# Mutating a nanobody against a Leptospirillum BFN domain-containing protein

Target sequence, possibly a single domain of the protein: MLEFEVREIIFDGMTKSYILILQDLEKEHTLPIWIGPFEAQSISMGRANQPPERPQTHDLFNALLEHLDVKVLSVVISRVEEGTFYAALHLLSKDSEFSIDARPSDAIAVALRAKAPIFVKEEVLDQMPDAPDFRQLLDHPEESDSPES

Starting nanobody (VHH): EVQLVESGGGLVQPGGSLRLSCAASGRTDGDSPMGWYRQAPGKGRELVAGIRGDGGRTGYADSVKGRFTISRDNAKNTLYLQMNSLRPEDTAVYYCAFLKPNLSSYGGAYTAYWGQGTLVTVSS

The site combined the target's strands around W34 and F85, its loops at M14–T15 and G83, and the stretch from M128 to L137. Binder CDR3 made most of the contacts: G107, G108 and A109 formed backbone hydrogen bonds around target W34, G83 and F85, while Y110 lay against target P32 and W34. CDR1 reached target M14 and T15, and framework residues met the stretch around target P132.

Numbering runs sequentially along each chain and follows no antibody scheme. All structures and outcomes here were computed, and none was measured in a lab.

## 1. S105→T

Binder S105→T in CDR3 ranked about level with the starting design, which remained the running best. Serine had only grazed target W34, G83 and T84, whereas threonine, with its extra methyl, rested against T84. Elsewhere, binder Y37 lost its hydrogen bond to the target D133 backbone and some packing on A131 and P132 disappeared, perhaps offsetting any benefit.

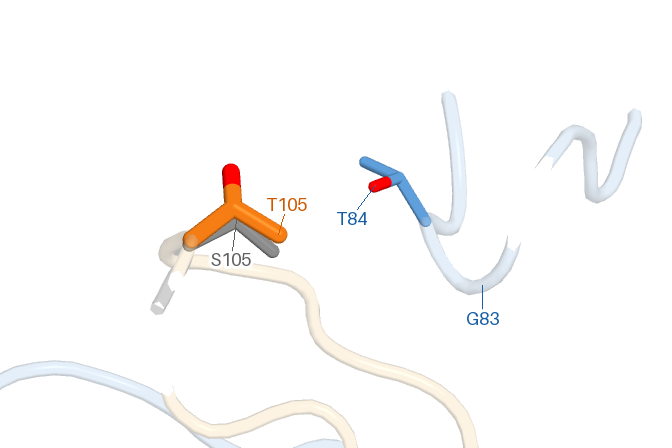
S105→T beside target G83 and T84, with the old side chain gray, the new one orange and target residues blue. Each close-up shows one of several predicted models, with close polar atoms joined by dashes; the text counts only contacts that most of the models share.

## 2. Y110→P

Y110→P in CDR3 ranked lower and was dropped. The tyrosine had covered target P32, W34, M128 and A131, a largely nonpolar patch suited to an aromatic ring. The mutant could not be placed reliably. Proline removes that ring and restricts the backbone, and either change could have been responsible.

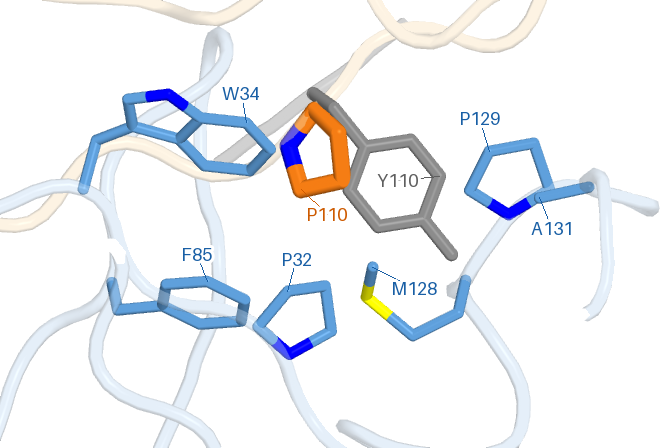
Y110→P with target P32, W34, M128 and A131.

## 3. G107→Y

The CDR3 mutation G107→Y was predicted to impair binding and was not kept. Glycine had hydrogen-bonded, backbone to backbone, with target W34 and F85. No trustworthy pose emerged with tyrosine, suggesting that this close approach depended on glycine's small size or flexibility.

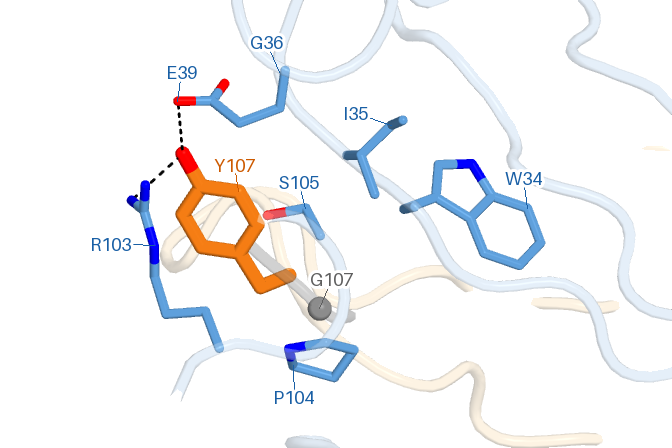
G107→Y near target W34, I35, G36 and R103.

## 4. D31→F

D31→F in CDR1 ranked higher and became the running best. Aspartate had touched target M14 and T15, while phenylalanine lay against T15. An uncharged ring may have suited this methionine- and threonine-bearing loop better than a carboxylate. The contacts did not readily explain the gain, though, since binder P33, Y37 and A97 each lost an interaction with target P132–F134.

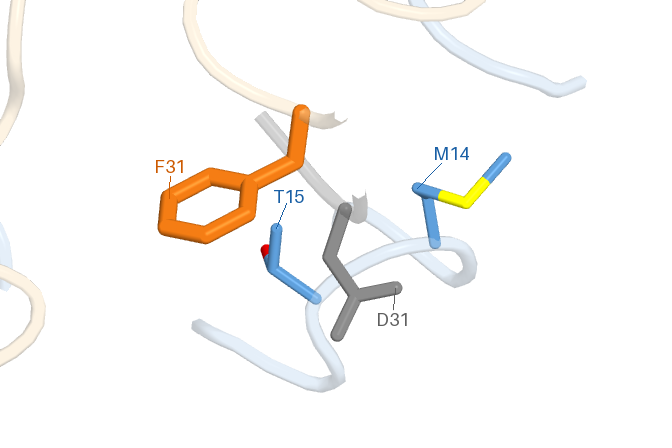
D31→F beside target M14 and T15.

## 5. A109→Y

A109→Y in CDR3 brought a large predicted loss and was discarded. Alanine had nestled against target G83 and F85, with a backbone hydrogen bond to G83. The tyrosine mutant had no dependable placement, plausibly because the ring needed more room than this spot offered.

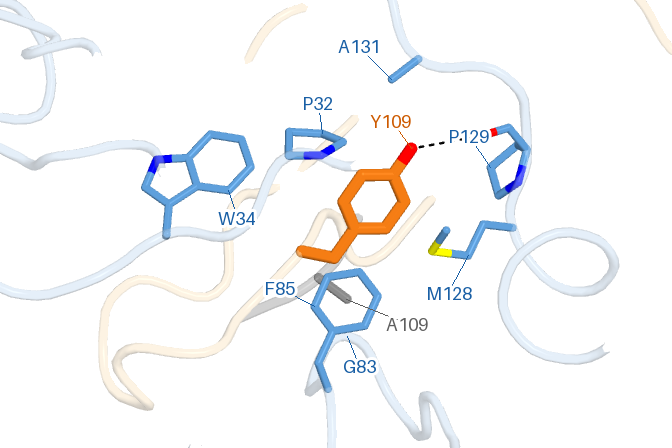
A109→Y among target W34, G83, F85 and M128.

## 6. L99→P

With L99→P in CDR3, the design ranked far worse, so leucine stayed. It had made a hydrophobic contact with target P132, and the mutant's binding geometry was uncertain. Proline lacks a backbone NH and may have distorted the base of CDR3, besides removing leucine's reach.

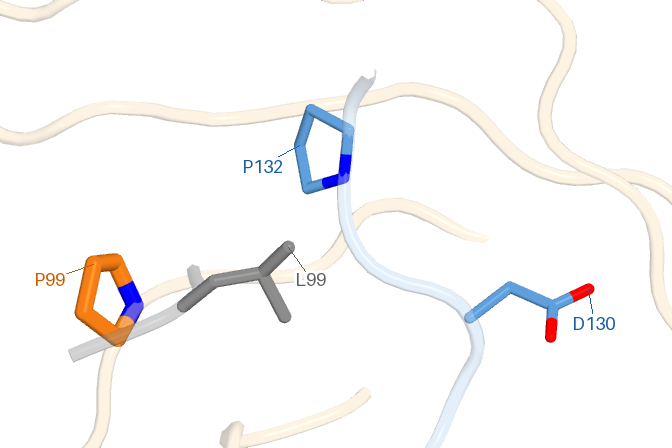
L99→P laid onto the earlier design's pose, with target D130 and P132.

## 7. R52→K/N102→V

R52→K/N102→V was predicted to bind far more weakly and was set aside. In CDR2, R52 had leaned on target L137. In CDR3, N102 had hydrogen-bonded to target T84 and the G83 backbone, which a valine side chain cannot do. That was a plausible cost, but with paired mutations and no reliable pose, neither could be singled out.

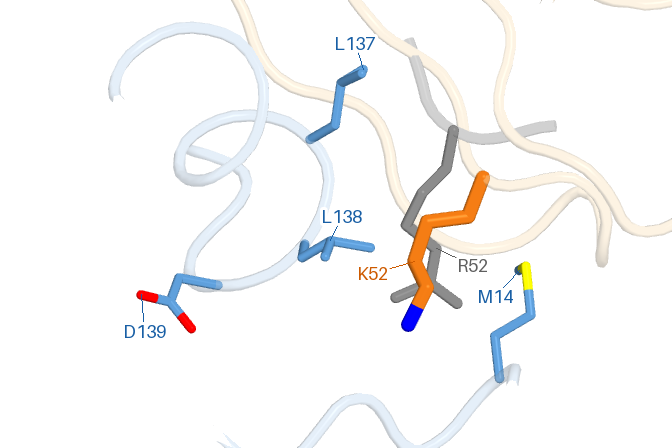
R52→K near target M14, L137, L138 and D139.

## 8. T111→V

T111→V in CDR3 ranked far lower and was rejected. Threonine had merely brushed target G83, and the valine mutant could not be positioned with confidence, so contacts left the loss unexplained. The side chains are similar in shape, which hinted that the hydroxyl helped organize the loop.

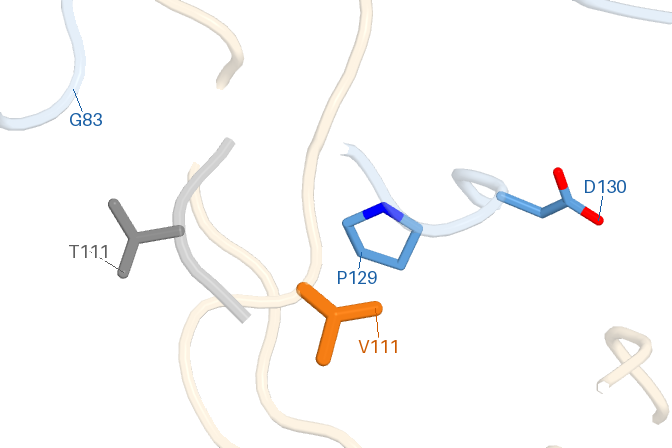
T111→V overlaid on the earlier design's pose, with target G83, P129 and D130.

## 9. G108→D

A large predicted loss followed G108→D in CDR3, and glycine was retained. Its backbone had paired with that of target W34, whereas the mutant found no convincing pose. Aspartate probably introduced bulk and charge where the two main chains needed to lie close together.

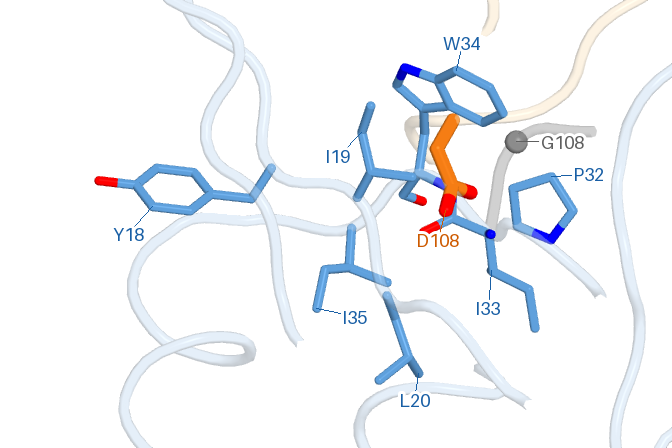
G108→D placed on the earlier design's pose, near target P32, I33, W34 and I35.

## 10. D54→S/G59→Y

The CDR2 pair D54→S/G59→Y was predicted to bind more tightly and joined F31 in the running best. D54 had scarcely reached target M14, and serine made no consistent contact. Y59 packed against target Q136 and L137, which glycine had only skimmed, and binder R52 gained a salt bridge to target D12. Added aromatic surface or removal of a negative charge near R52 could have helped, but neither mutation was tested alone.

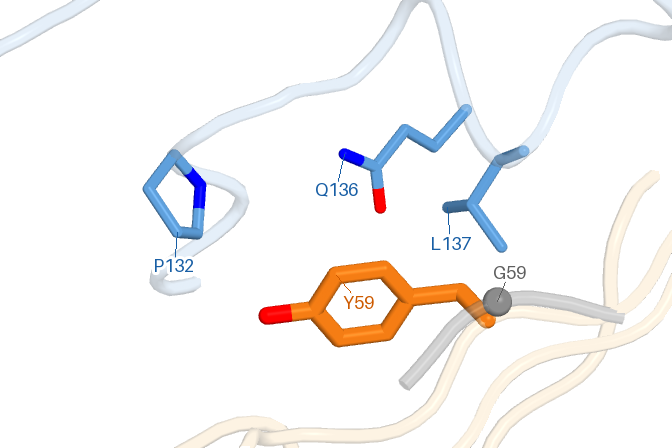
G59→Y with target P132, Q136 and L137.

## 11. I51→F

I51→F in CDR2 ranked worse and was not carried forward. Both residues made only glancing contact with target L137, yet the pose shifted. Binder Y37 gained contacts with target A131 and P132, while binder F31 left target M14 and T15 and R52 lost its salt bridge to target D12. The larger ring likely acted indirectly, through the nanobody's own packing.

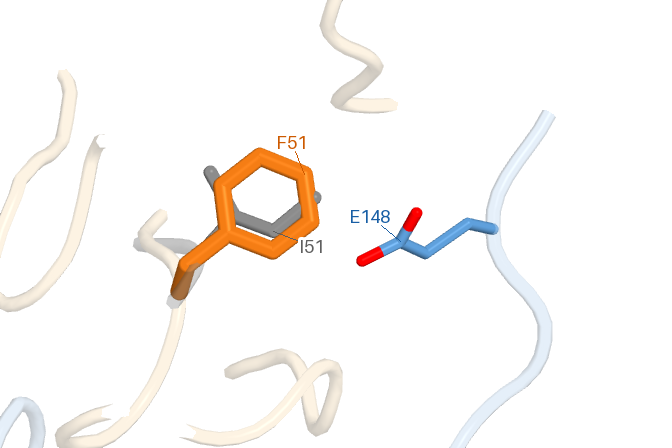
I51→F with target E148, the old binder laid onto the new pose.

## 12. G50→M

G50→M in CDR2 gave a large predicted gain and was added to the running best. Glycine had hardly reached target L137, but methionine packed against both P132 and L137, its flexible nonpolar chain apparently filling a hydrophobic gap. Binder L47 also picked up target A131, and R52 picked up target F134 and L137. The gain came despite binder Y110 and W114 losing contacts at target M128–P129.

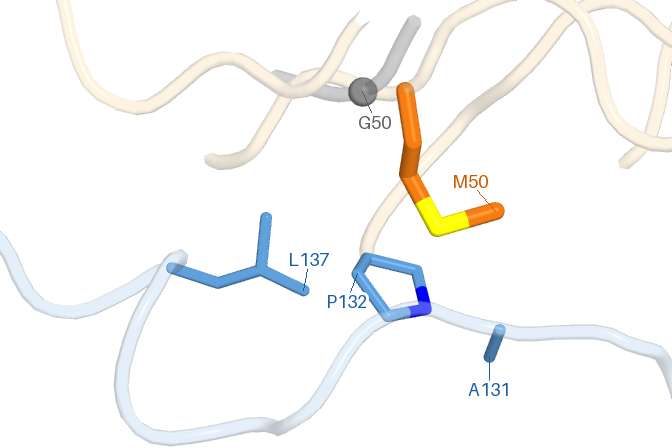
G50→M beside target A131, P132 and L137.

## 13. N102→Y

N102→Y in CDR3 was predicted to bind more weakly, leaving the running best unchanged. Tyrosine still touched target G83 but lost asparagine's hydrogen bonds to T84 and the G83 backbone. Binder Y106 also lost target G36, while contacts appeared at target F134 and R103. The short polar amide seemed to suit this turn better than a ring.

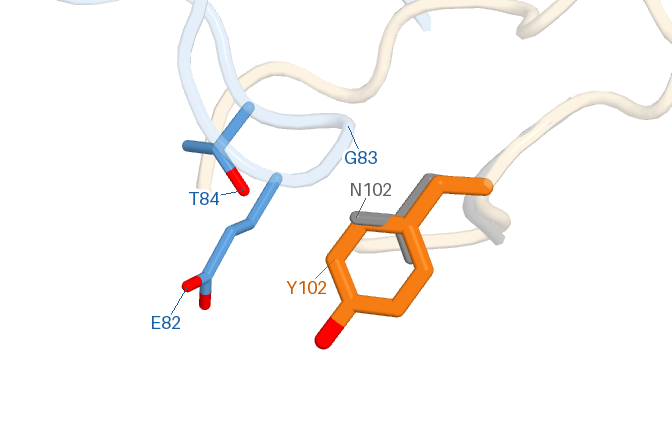
N102→Y next to target E82, G83 and T84.

## 14. Y59→F/L103→N

Y59→F/L103→N ranked lower, and neither mutation was kept. CDR2's Y59 by now rested on target P132, as did its replacement. In CDR3, L103 had spanned target T15 and W34, but asparagine held only W34. Binder R57 also stopped packing against target D139. Losing leucine's nonpolar surface was a reasonable explanation, although the missing tyrosine hydroxyl could also have mattered.

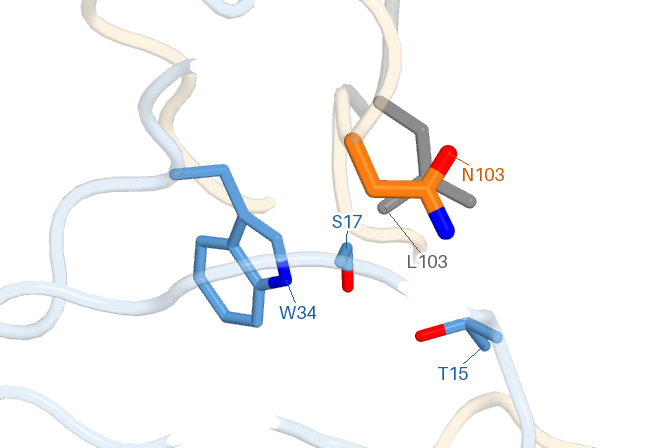
L103→N with target T15, S17 and W34.

## 15. A109→M

The CDR3 mutant A109→M ranked far worse and was dropped. Methionine preserved alanine's backbone hydrogen bond to target G83 and its packing on G83, F85 and M128, and additionally reached V80. Binder Y110 exchanged target P129 for F134. These contacts did not account for so large a loss, but fitting the longer side chain may have strained the loop.

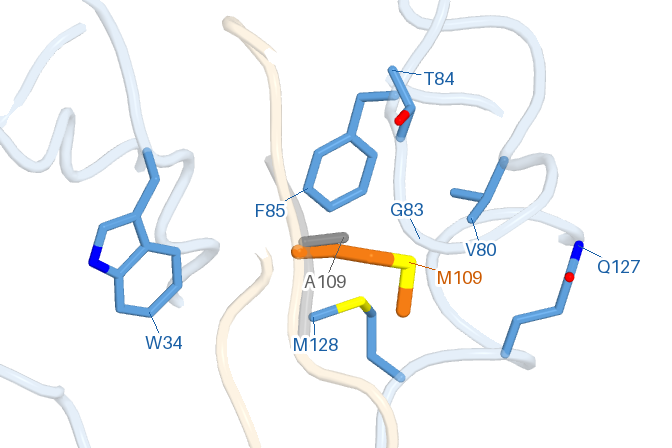
A109→M among target V80, G83, F85 and M128.

## 16. A109→R

A109→R in CDR3 was predicted to impair binding severely, so alanine remained. Its methyl had fitted against target G83, F85 and M128, while the arginine mutant yielded no credible pose. Charge may have hurt in this nonpolar spot, but size was the simplest explanation shared by tyrosine, methionine and arginine.

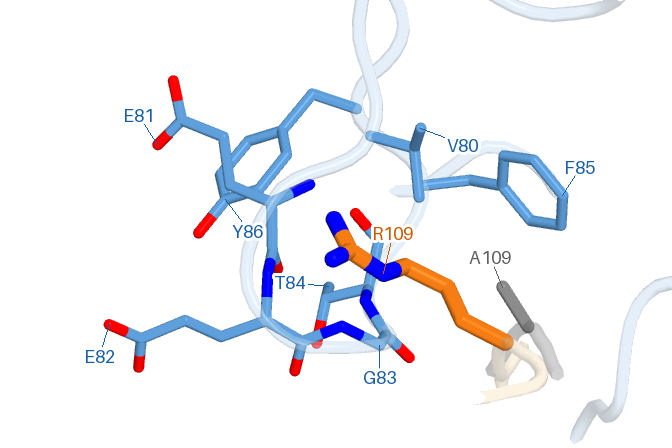
A109→R superimposed on the earlier design's pose, with target V80, G83 and F85.

## The final design and what the predictions favored

The overall best was mutant 12, carrying D31→F/G50→M/D54→S/G59→Y. It ranked far higher than the start, with a confidently predicted interface.

Final sequence: EVQLVESGGGLVQPGGSLRLSCAASGRTDGFSPMGWYRQAPGKGRELVAMIRGSGGRTYYADSVKGRFTISRDNAKNTLYLQMNSLRPEDTAVYYCAFLKPNLSSYGGAYTAYWGQGTLVTVSS

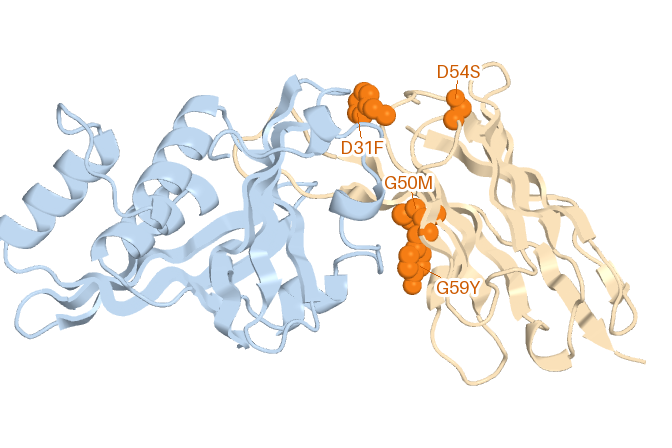
The final complex, with the target pale blue, the binder pale orange and side chains changed from the start shown as orange spheres.

The predictions favored a CDR3 that hugged the target's strands around W34 and F85. That meant small residues at binder G107, G108 and A109 for backbone pairing, a hydrogen-bonding amide at N102 and an aromatic ring at Y110. Leucine at 99 and threonine at 111 were also preferred, as was leucine at 103, though with less certainty.

The predicted gains came from CDR1 and CDR2. The clearest was a flexible hydrophobic side chain at binder position 50, against target P132 and L137. Phenylalanine at 31, beside target M14 and T15, and the S54/Y59 pair also helped. Binder R52 and R57 complemented this packing with salt bridges to target D12 and D139, respectively.

The predictions argued against bulk at binder 107–109, proline at 99 or 110, phenylalanine at 51 and loss of the hydrogen bonds at 102. Overall, they favored leaving the close-fitting CDR3 intact and adding nonpolar surface where CDR1 and CDR2 faced the target with room to spare.